Q: The target is a DUF4288 domain-containing protein from Verrucomicrobiota.

Target sequence: MQGWYSVRSVFRSDRTEDGQPRRSFEERVVLFRAASFEDALAKGEVEAKCYSAHAADSPHYHMLDHLVAYYIHSDEVLCDGDEVWSCFRDMDTSDELFLKKIFEDENESLTNVWRQKPEA

Starting nanobody, numbered sequentially along the chain: QVQLVESGGGLAKPGGSLRLSCVATGTVGRMFPGGWYRQAPGKDRELVAEITYDGDTVYADSVKGRFTISRDDAKNAVYLQMSDLKSEDTAVYYCNIALIYEGDDYYRRRRYWGQGTRVTVSS

The predicted pose of the binder on its target:
Amino acid sequence: MQGWYSVRSVFRSDRTEDGQPRRSFEERVVLFRAASFEDALAKGEVEAKCYSAHAADSPHYHMLDHLVAYYIHSDEVLCDGDEVWSCFRDMDTSDELFLKKIFEDENESLTNVWRQKPEA
Amino acid sequence: QVQLVESGGGLAKPGGSLRLSCVATGTVGRMFPGGWYRQAPGKDRELVAEITYDGDTVYADSVKGRFTISRDDAKNAVYLQMSDLKSEDTAVYYCNIALIYEGDDYYRRRRYWGQGTRVTVSS
Repeated sequence: MQGWYSVRSVFRSDRTEDGQPRRSFEERVVLFRAASFEDALAKGEVEAKCYSAHAADSPHYHMLDHLVAYYIHSDEVLCDGDEVWSCFRDMDTSDELFLKKIFEDENESLTNVWRQKPEA
Repeated sequence: QVQLVESGGGLAKPGGSLRLSCVATGTVGRMFPGGWYRQAPGKDRELVAEITYDGDTVYADSVKGRFTISRDDAKNAVYLQMSDLKSEDTAVYYCNIALIYEGDDYYRRRRYWGQGTRVTVSS
């Protein structure tokens, strides 16, 4: 009855940096045990609302109205190598342009500015 | 393109009734939990009534026993029956509908908000 699902949620962060307004967006993927896609989406929404309410700068962190649940084809116990998320995109573009548009543009950060960082 | 069409608002006397309707058009998605919110002048938007994904209903304490939420999945519609109206119920009412787009491996859920319908309760 229960299966593994990933749920992707999206957030907007509003903040001021050097006296200027700045907006950032975060995509999160979280695992849930769920009985169905609908159950996973409901659990995902609850978790996402809780996350945004308890984020480091909570009044400026907003969950957006977009969720995707993905069914994970795995045994009850997740193992090394199990696929936990997949995204399929139909685009008629070259490899280099696709990578630049979707993943490697100058706006994508490898740092989450709201996450407490461990000591180096 | 999805559009929410709200109707049924207007002027009512204390103790009266109104029925709000919210219909999602322009969609192939399946309607899933919907709700009604309201905002009075100078106040924050607050939940009035909601249908959860498993079919339960949730009401704000201020409207329990007076308001009833319902849905018509065939029409992608959510309704709010308001009875025993009070002056405190005066507000702009916003509907909220979630639409689920079902794929084999993915369900996408998107929420949509109506433009608002005014309800005024006065003598």

A: All structures and outcomes here are computed by a predictive model, not measured in an experiment.

Q: The first step is D105G in the nanobody's CDR3. The aspartate rests against the target's Y70 and makes a backbone hydrogen bond with its Y71. What happens?

A: The ranking hardly moves, so the starting design remains the reference. Glycine keeps the backbone bond but gives up Y70, and the binder's Y106 loses touch with target S86. The main chain may be what matters here.

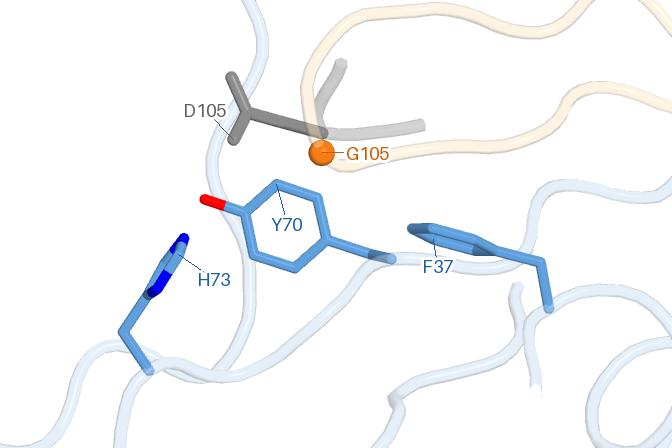
D105G near target F37, Y70 and H73, with the old side chain gray, the new one orange and target residues blue. Each close-up shows one of several predicted models, with close polar atoms joined by dashes; the discussion ignores those that don't recur across predictions.

Q: What about D105L, at that same aspartate beside target Y70 and Y71?

A: Predicted affinity is about the same, and the reference stands. Leucine keeps both contacts and also reaches target H73. The position seems fairly indifferent to side-chain size and charge.

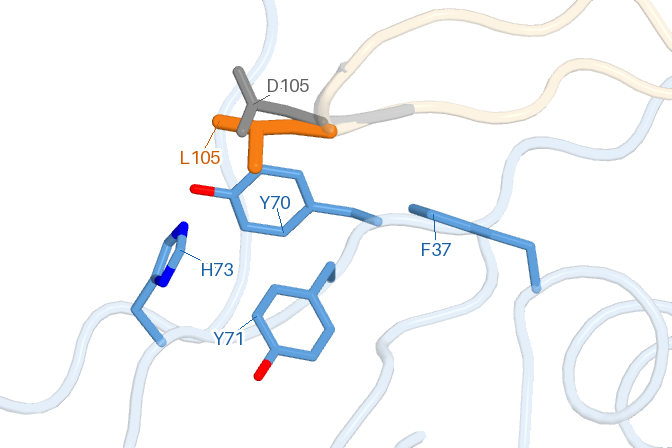
D105L with target F37, Y70, Y71 and H73.

Q: Next is R109L, also in CDR3. The arginine lies against target L41, forms a salt bridge with E45 and pairs its backbone with L67.

A: Predicted affinity is far higher, and this becomes the reference. Leucine keeps the backbone bond and nestles against target L41 and L67, while the binder's R111 gains a backbone bond with target D65. A hydrophobic side chain probably suits this leucine-lined spot better than a charged one, and R111 still supplies a salt bridge to E45.

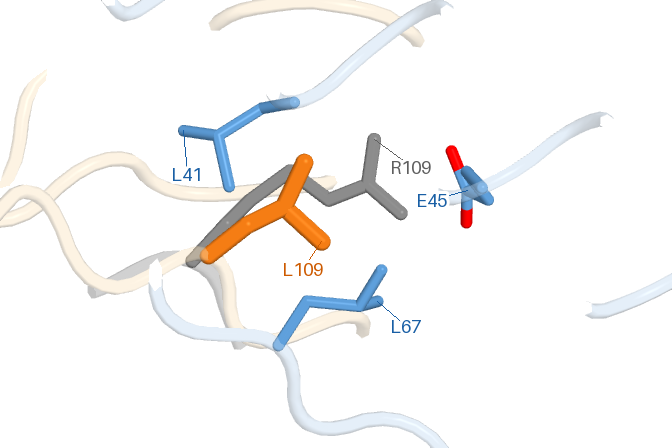
R109L among target L41, E45 and L67.

Q: How does Y53E fare? This CDR2 tyrosine covers E38, D39 and A42 on a target helix.

A: It ranks worse and is dropped. The glutamate finds no lasting contact with the target. The likely cost is losing the ring's broad surface while bringing a negative charge toward two acidic residues.

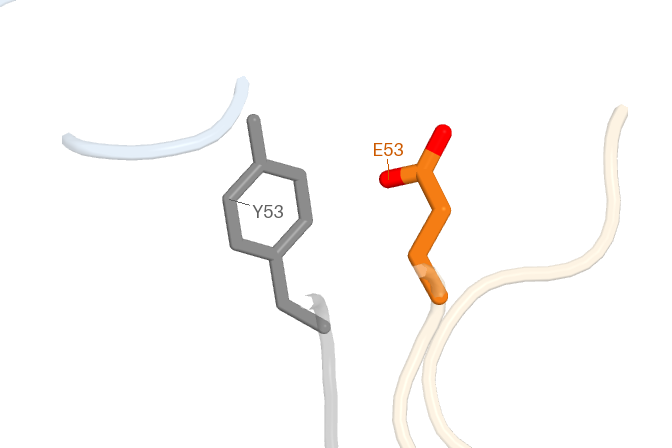
Y53E, with the old binder laid onto the new pose and no target residue close enough to draw.

Q: And F32Y/D105G? In CDR1, F32 leans on target E38, while D105 now hydrogen-bonds to target H73 as well as the Y71 backbone.

A: The calculation has no real preference, so neither swap is kept. Y32 adds hydrogen bonds to the backbone of target E38 and A42. G105 keeps only its backbone bond, and the binder's Y106 again loses target S86. Extra hydrogen bonds need not bring a gain, perhaps because they replace bonds to water.

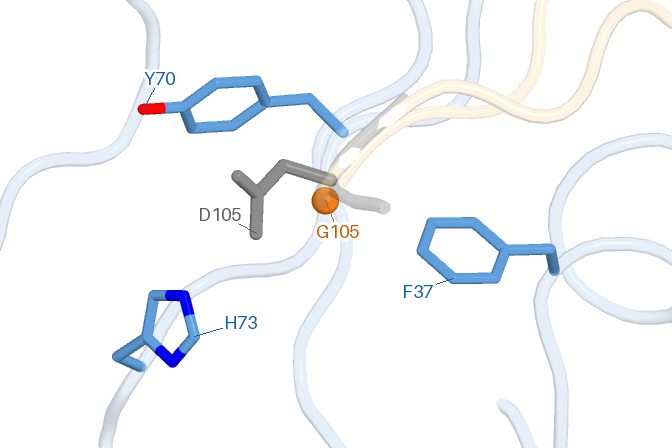
D105G beside target F37, Y70 and H73.

Q: What does L109M do, given that the leucine touches target L41 and L67?

A: It ranks level with the reference, which keeps leucine. Methionine holds the backbone bond and lies against target L41 and E45. Another flexible hydrophobic side chain can apparently fill this space.

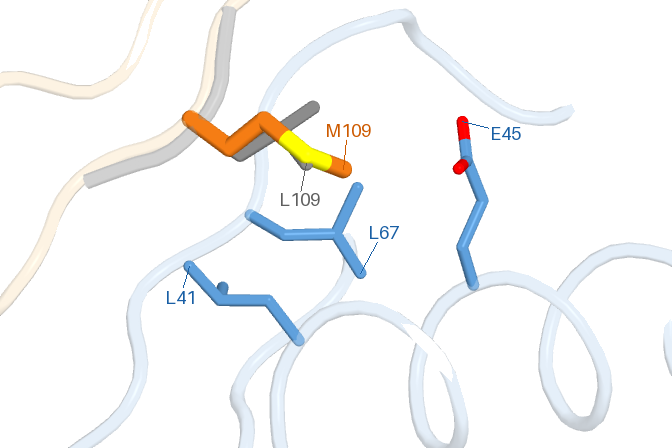
L109M with target L41, E45 and L67.

Q: Now V28T/A98G/D105G. V28 in CDR1 and A98 in CDR3 have no stable target contacts, and D105 bonds to target Y71 and H73.

A: This combination is expected to help, and all three swaps enter the reference. T28 and G98 make no lasting contacts either, and G105 keeps just the backbone bond. Elsewhere in the binder, R111 settles against target E45, E102 is no longer close to the like-charged target E38, and Y106 loses its hydrogen bonds to target S86. The loops may sit a little differently, but no single swap can be credited, and D105G alone was neutral earlier.

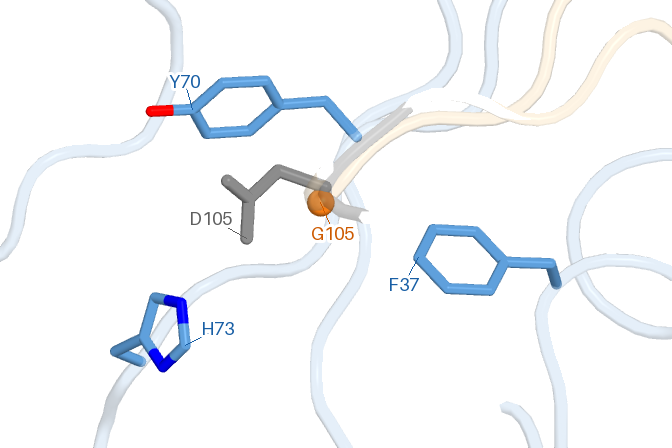
D105G and nearby target residues F37, Y70 and H73.

Q: What about F32Y/L109I? Here F32 touches target E38, L41 and A42, and L109 touches target L41 and L67.

A: The pair is disfavored by the calculation and set aside. Y32 bonds to the backbone of target E38 and A42 but leaves L41. I109 keeps leucine's contacts, while the binder's R110 comes away from target H66. Since F32Y was tolerated in an earlier pair, isoleucine's branching next to the backbone is a plausible cause, though this step does not isolate it.

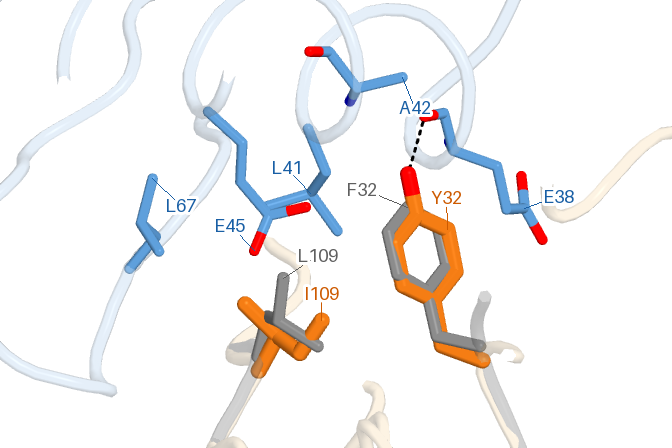
L109I and F32Y with target E38, L41, A42, E45 and L67.

Q: Then T52S/L109M. T52 in CDR2 has no regular target partner, and L109 sits against target L41 and L67.

A: Predicted affinity is essentially unchanged, and the reference stays. S52 makes no lasting contact, while M109 keeps target L41 and the backbone bond with L67. Methionine again looks like an acceptable substitute.

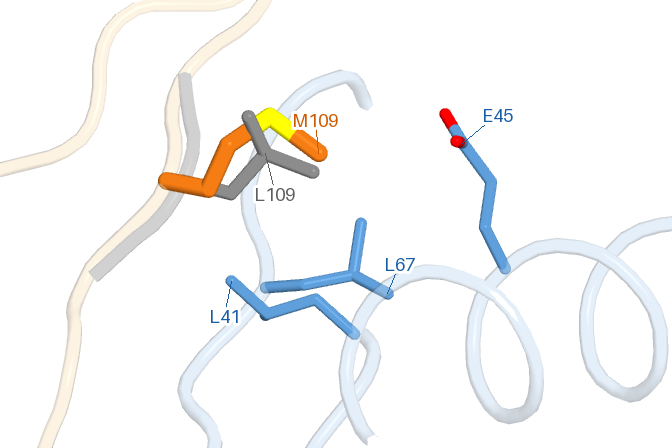
L109M next to target L41, E45 and L67.

Q: How about G29D/R108D? G29 in CDR1 has no stable target contact, and R108 in CDR3 lies across target H66 and V68.

A: The design ranks better, so both swaps carry forward. D108 keeps both neighbors and adds a hydrogen bond to H66, while D29 gains no partner. The binder's framework residue W113 now hydrogen-bonds to target D65, though its E102 is back near target E38. A short hydrogen-bond acceptor plausibly suits the histidine better than arginine does, but D29 could contribute indirectly.

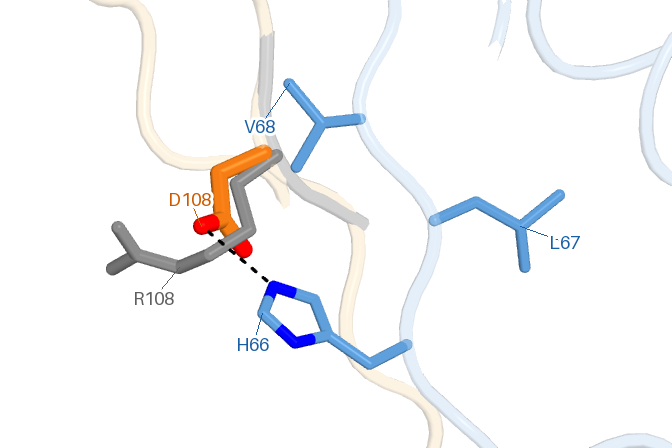
R108D with target H66, L67 and V68.

Q: Next comes F32R, replacing a ring that rests on target E38 and A42.

A: That swap is expected to hurt and is not kept. Arginine forms a salt bridge with E38 but loses A42, and the binder's I100 slips off target L41. The charge pair apparently cannot make up for the ring's nonpolar contact with the helix.

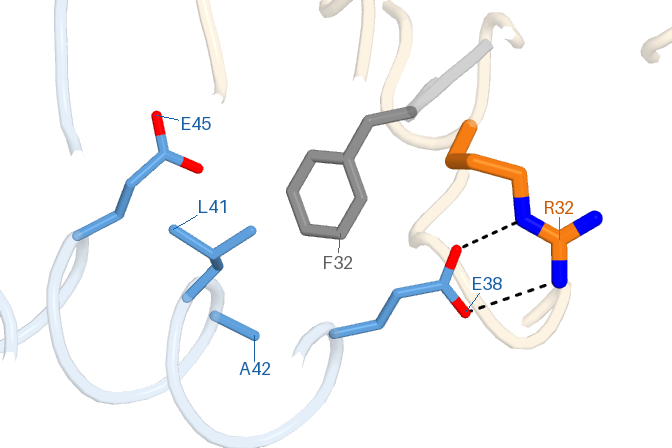
F32R with target E38, L41, A42 and E45.

Q: What of R30H/Y107I/D108H? R30 in CDR1 forms a salt bridge with target E38. Y107 touches target F37 and L41 and pairs with the A69 backbone, and D108 engages target H66 and V68.

A: Predicted affinity is far lower, leaving the reference in place. H30 loses the salt bridge, and I107 keeps F37 and the backbone bond but not L41. H108 still bonds to H66 and touches V68. The binder's G105 loses its bond to target Y71, while its Y106 picks up target S86 and C87. Both the missing charge pair and the smaller side chain at 107 could matter, but their effects cannot be separated.

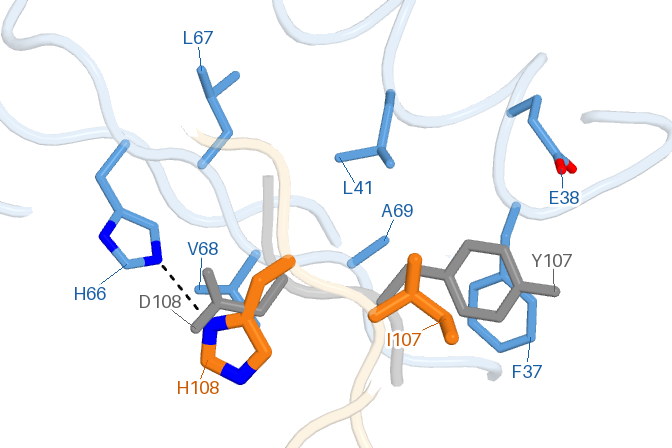
Y107I and D108H with target F37, E38, L41, H66, V68 and A69.

Q: And E50Y/Y53F/R111K? E50 in CDR2 only grazes target K49, and Y53 covers target E38, D39 and A42. R111 has a salt bridge with target E45 and contacts D65, including a backbone bond.

A: This ranks far worse and is discarded. F53 and K111 keep the old contacts, but K111 sits near the like-charged target K49, and Y50 has no lasting partner. The binder's F32 loses target A42, its I100 loses L41, and its L109 trades E45 for L67. Repulsion and a looser fit on the helix may contribute, though no one swap is singled out.

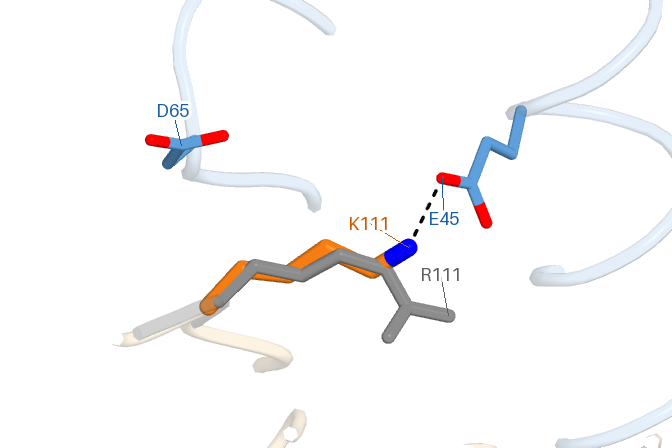
R111K with target E45 and D65.

Q: What happens with V58T/I100V/G105D? V58 in CDR2 has no stable target contact, I100 in CDR3 touches target L41, and G105 pairs with the target's Y71 backbone.

A: The calculation finds little difference, so the reference is unchanged. T58 has no partner, V100 only brushes L41, and D105 keeps the backbone bond while hydrogen-bonding to target H73. The changes may each be minor, or may offset one another.

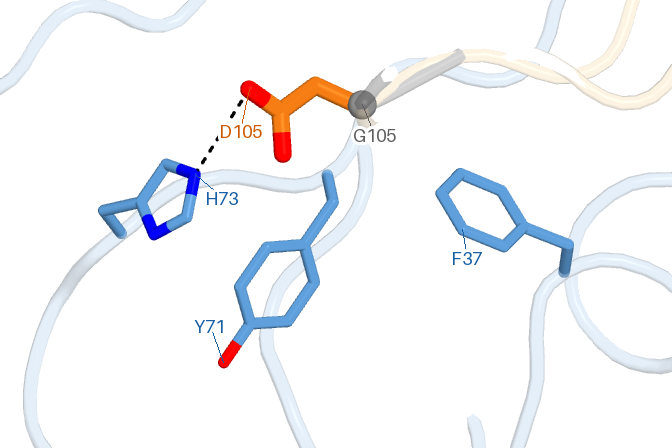
G105D with target F37, Y71 and H73.

Q: Now I100T/Y106A. I100 leans on target L41, and Y106 in CDR3 spans V68 and Y70 on the target's strand.

A: The calculation strongly disfavors this pair, and it is dropped. T100 hardly reaches L41, and A106 retains only Y70. The binder's D108 also loses target V68, and its L109 loses E45. With valine at 100 tolerated in the previous combination, removing the ring at 106 is a likely cause, although threonine's polarity may add to it.

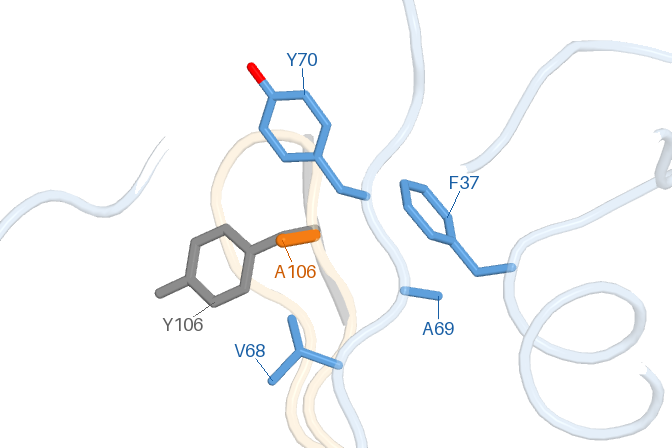
Y106A with target F37, V68, A69 and Y70.

Q: What about Y107M/D108Y/R111I? On the target, Y107 touches F37 and L41, D108 hydrogen-bonds to H66, and R111 pairs with E45 and contacts D65.

A: Predicted affinity falls a long way, so none of these is kept. M107 still reaches F37 and L41 and adds E38. Y108 lies on H66 and V68 without the hydrogen bond, and I111 holds D65 but cannot form the salt bridge. The binder's I100 also leaves target L41. Losing the two polar interactions may explain the drop, though methionine is not cleared.

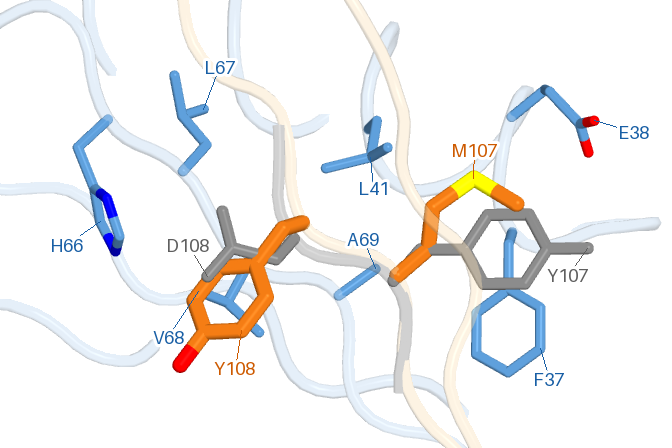
Y107M and D108Y with target F37, E38, L41, H66, V68 and A69.

Q: How does Y107W fare, replacing the tyrosine against target F37 and L41?

A: It ranks about the same, and the reference keeps tyrosine. Tryptophan retains both contacts and the backbone bond with target A69, and also touches E38. There seems to be room for a larger ring, but no reward for it.

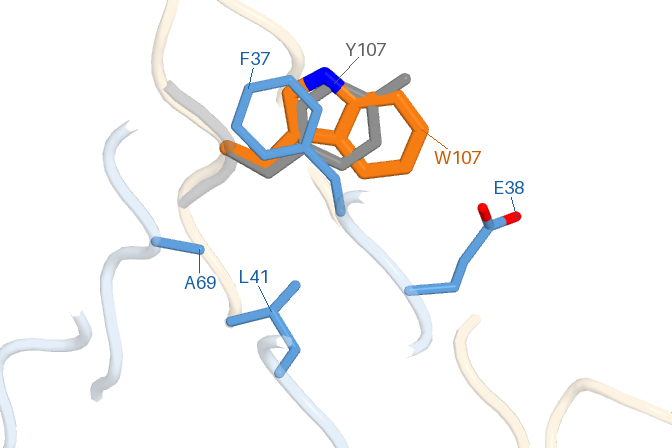
Y107W with target F37, E38, L41 and A69.

Q: And L109V? The leucine now lies against target L41 and E45, with its backbone bonded to L67.

A: Predicted affinity is lower, so leucine stays. Valine keeps L41 and the backbone bond but falls short of E45, and the binder's I100 loses target L41. Together with the isoleucine result, this suggests the site prefers longer nonpolar side chains that do not branch next to the backbone.

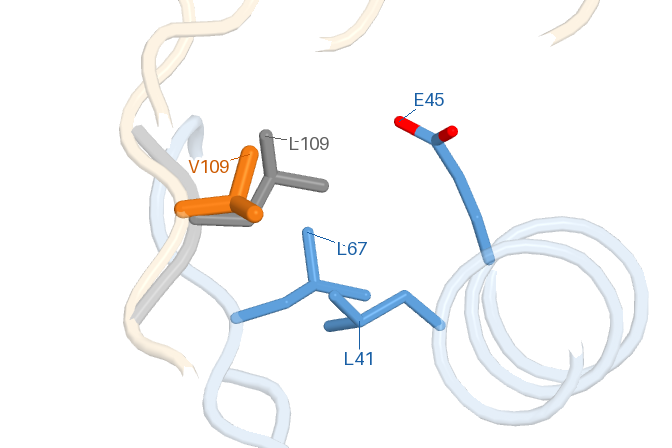
L109V with target L41, E45 and L67.

Q: Which design is best overall?

A: The one carrying V28T/G29D/A98G/D105G/R108D/R109L. It ranks far better than the start, and its interface is predicted with confidence.

Final sequence: QVQLVESGGGLAKPGGSLRLSCVATGTTDRMFPGGWYRQAPGKDRELVAEITYDGDTVYADSVKGRFTISRDDAKNAVYLQMSDLKSEDTAVYYCNIGLIYEGDGYYDLRRYWGQGTRVTVSS

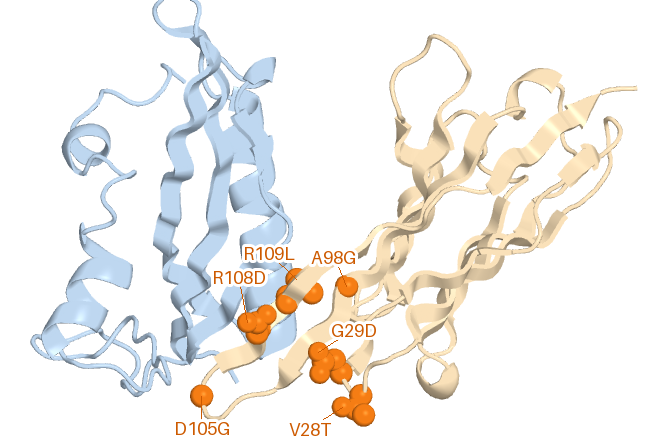
The final complex, with the target pale blue, the binder pale orange and side chains that differ from the start as orange spheres.

Q: What does this target want from a binder?

A: The predictions favor a CDR3 running along the target's strand, with backbone bonds from binder positions 105, 107, 109 and 111 to target Y71, A69, L67 and D65. Position 105 tolerates varied side chains. The clearest gain is leucine at 109, against target L41, with methionine a comparable choice.

Aromatic rings are favored at binder positions 32 and 53, on the target helix around E38 and A42. Evidence drawn mostly from combined swaps also supports rings at 106 and 107, a nonpolar residue at 100, aspartate at 108 facing target H66, and arginines at 30 and 111 for target E38 and E45.

The calculation argues against arginine or valine at 109, and possibly isoleucine. It also disfavors glutamate at 53, beside the target's acidic residues, and trading the ring at 32 for arginine, even though that adds a salt bridge.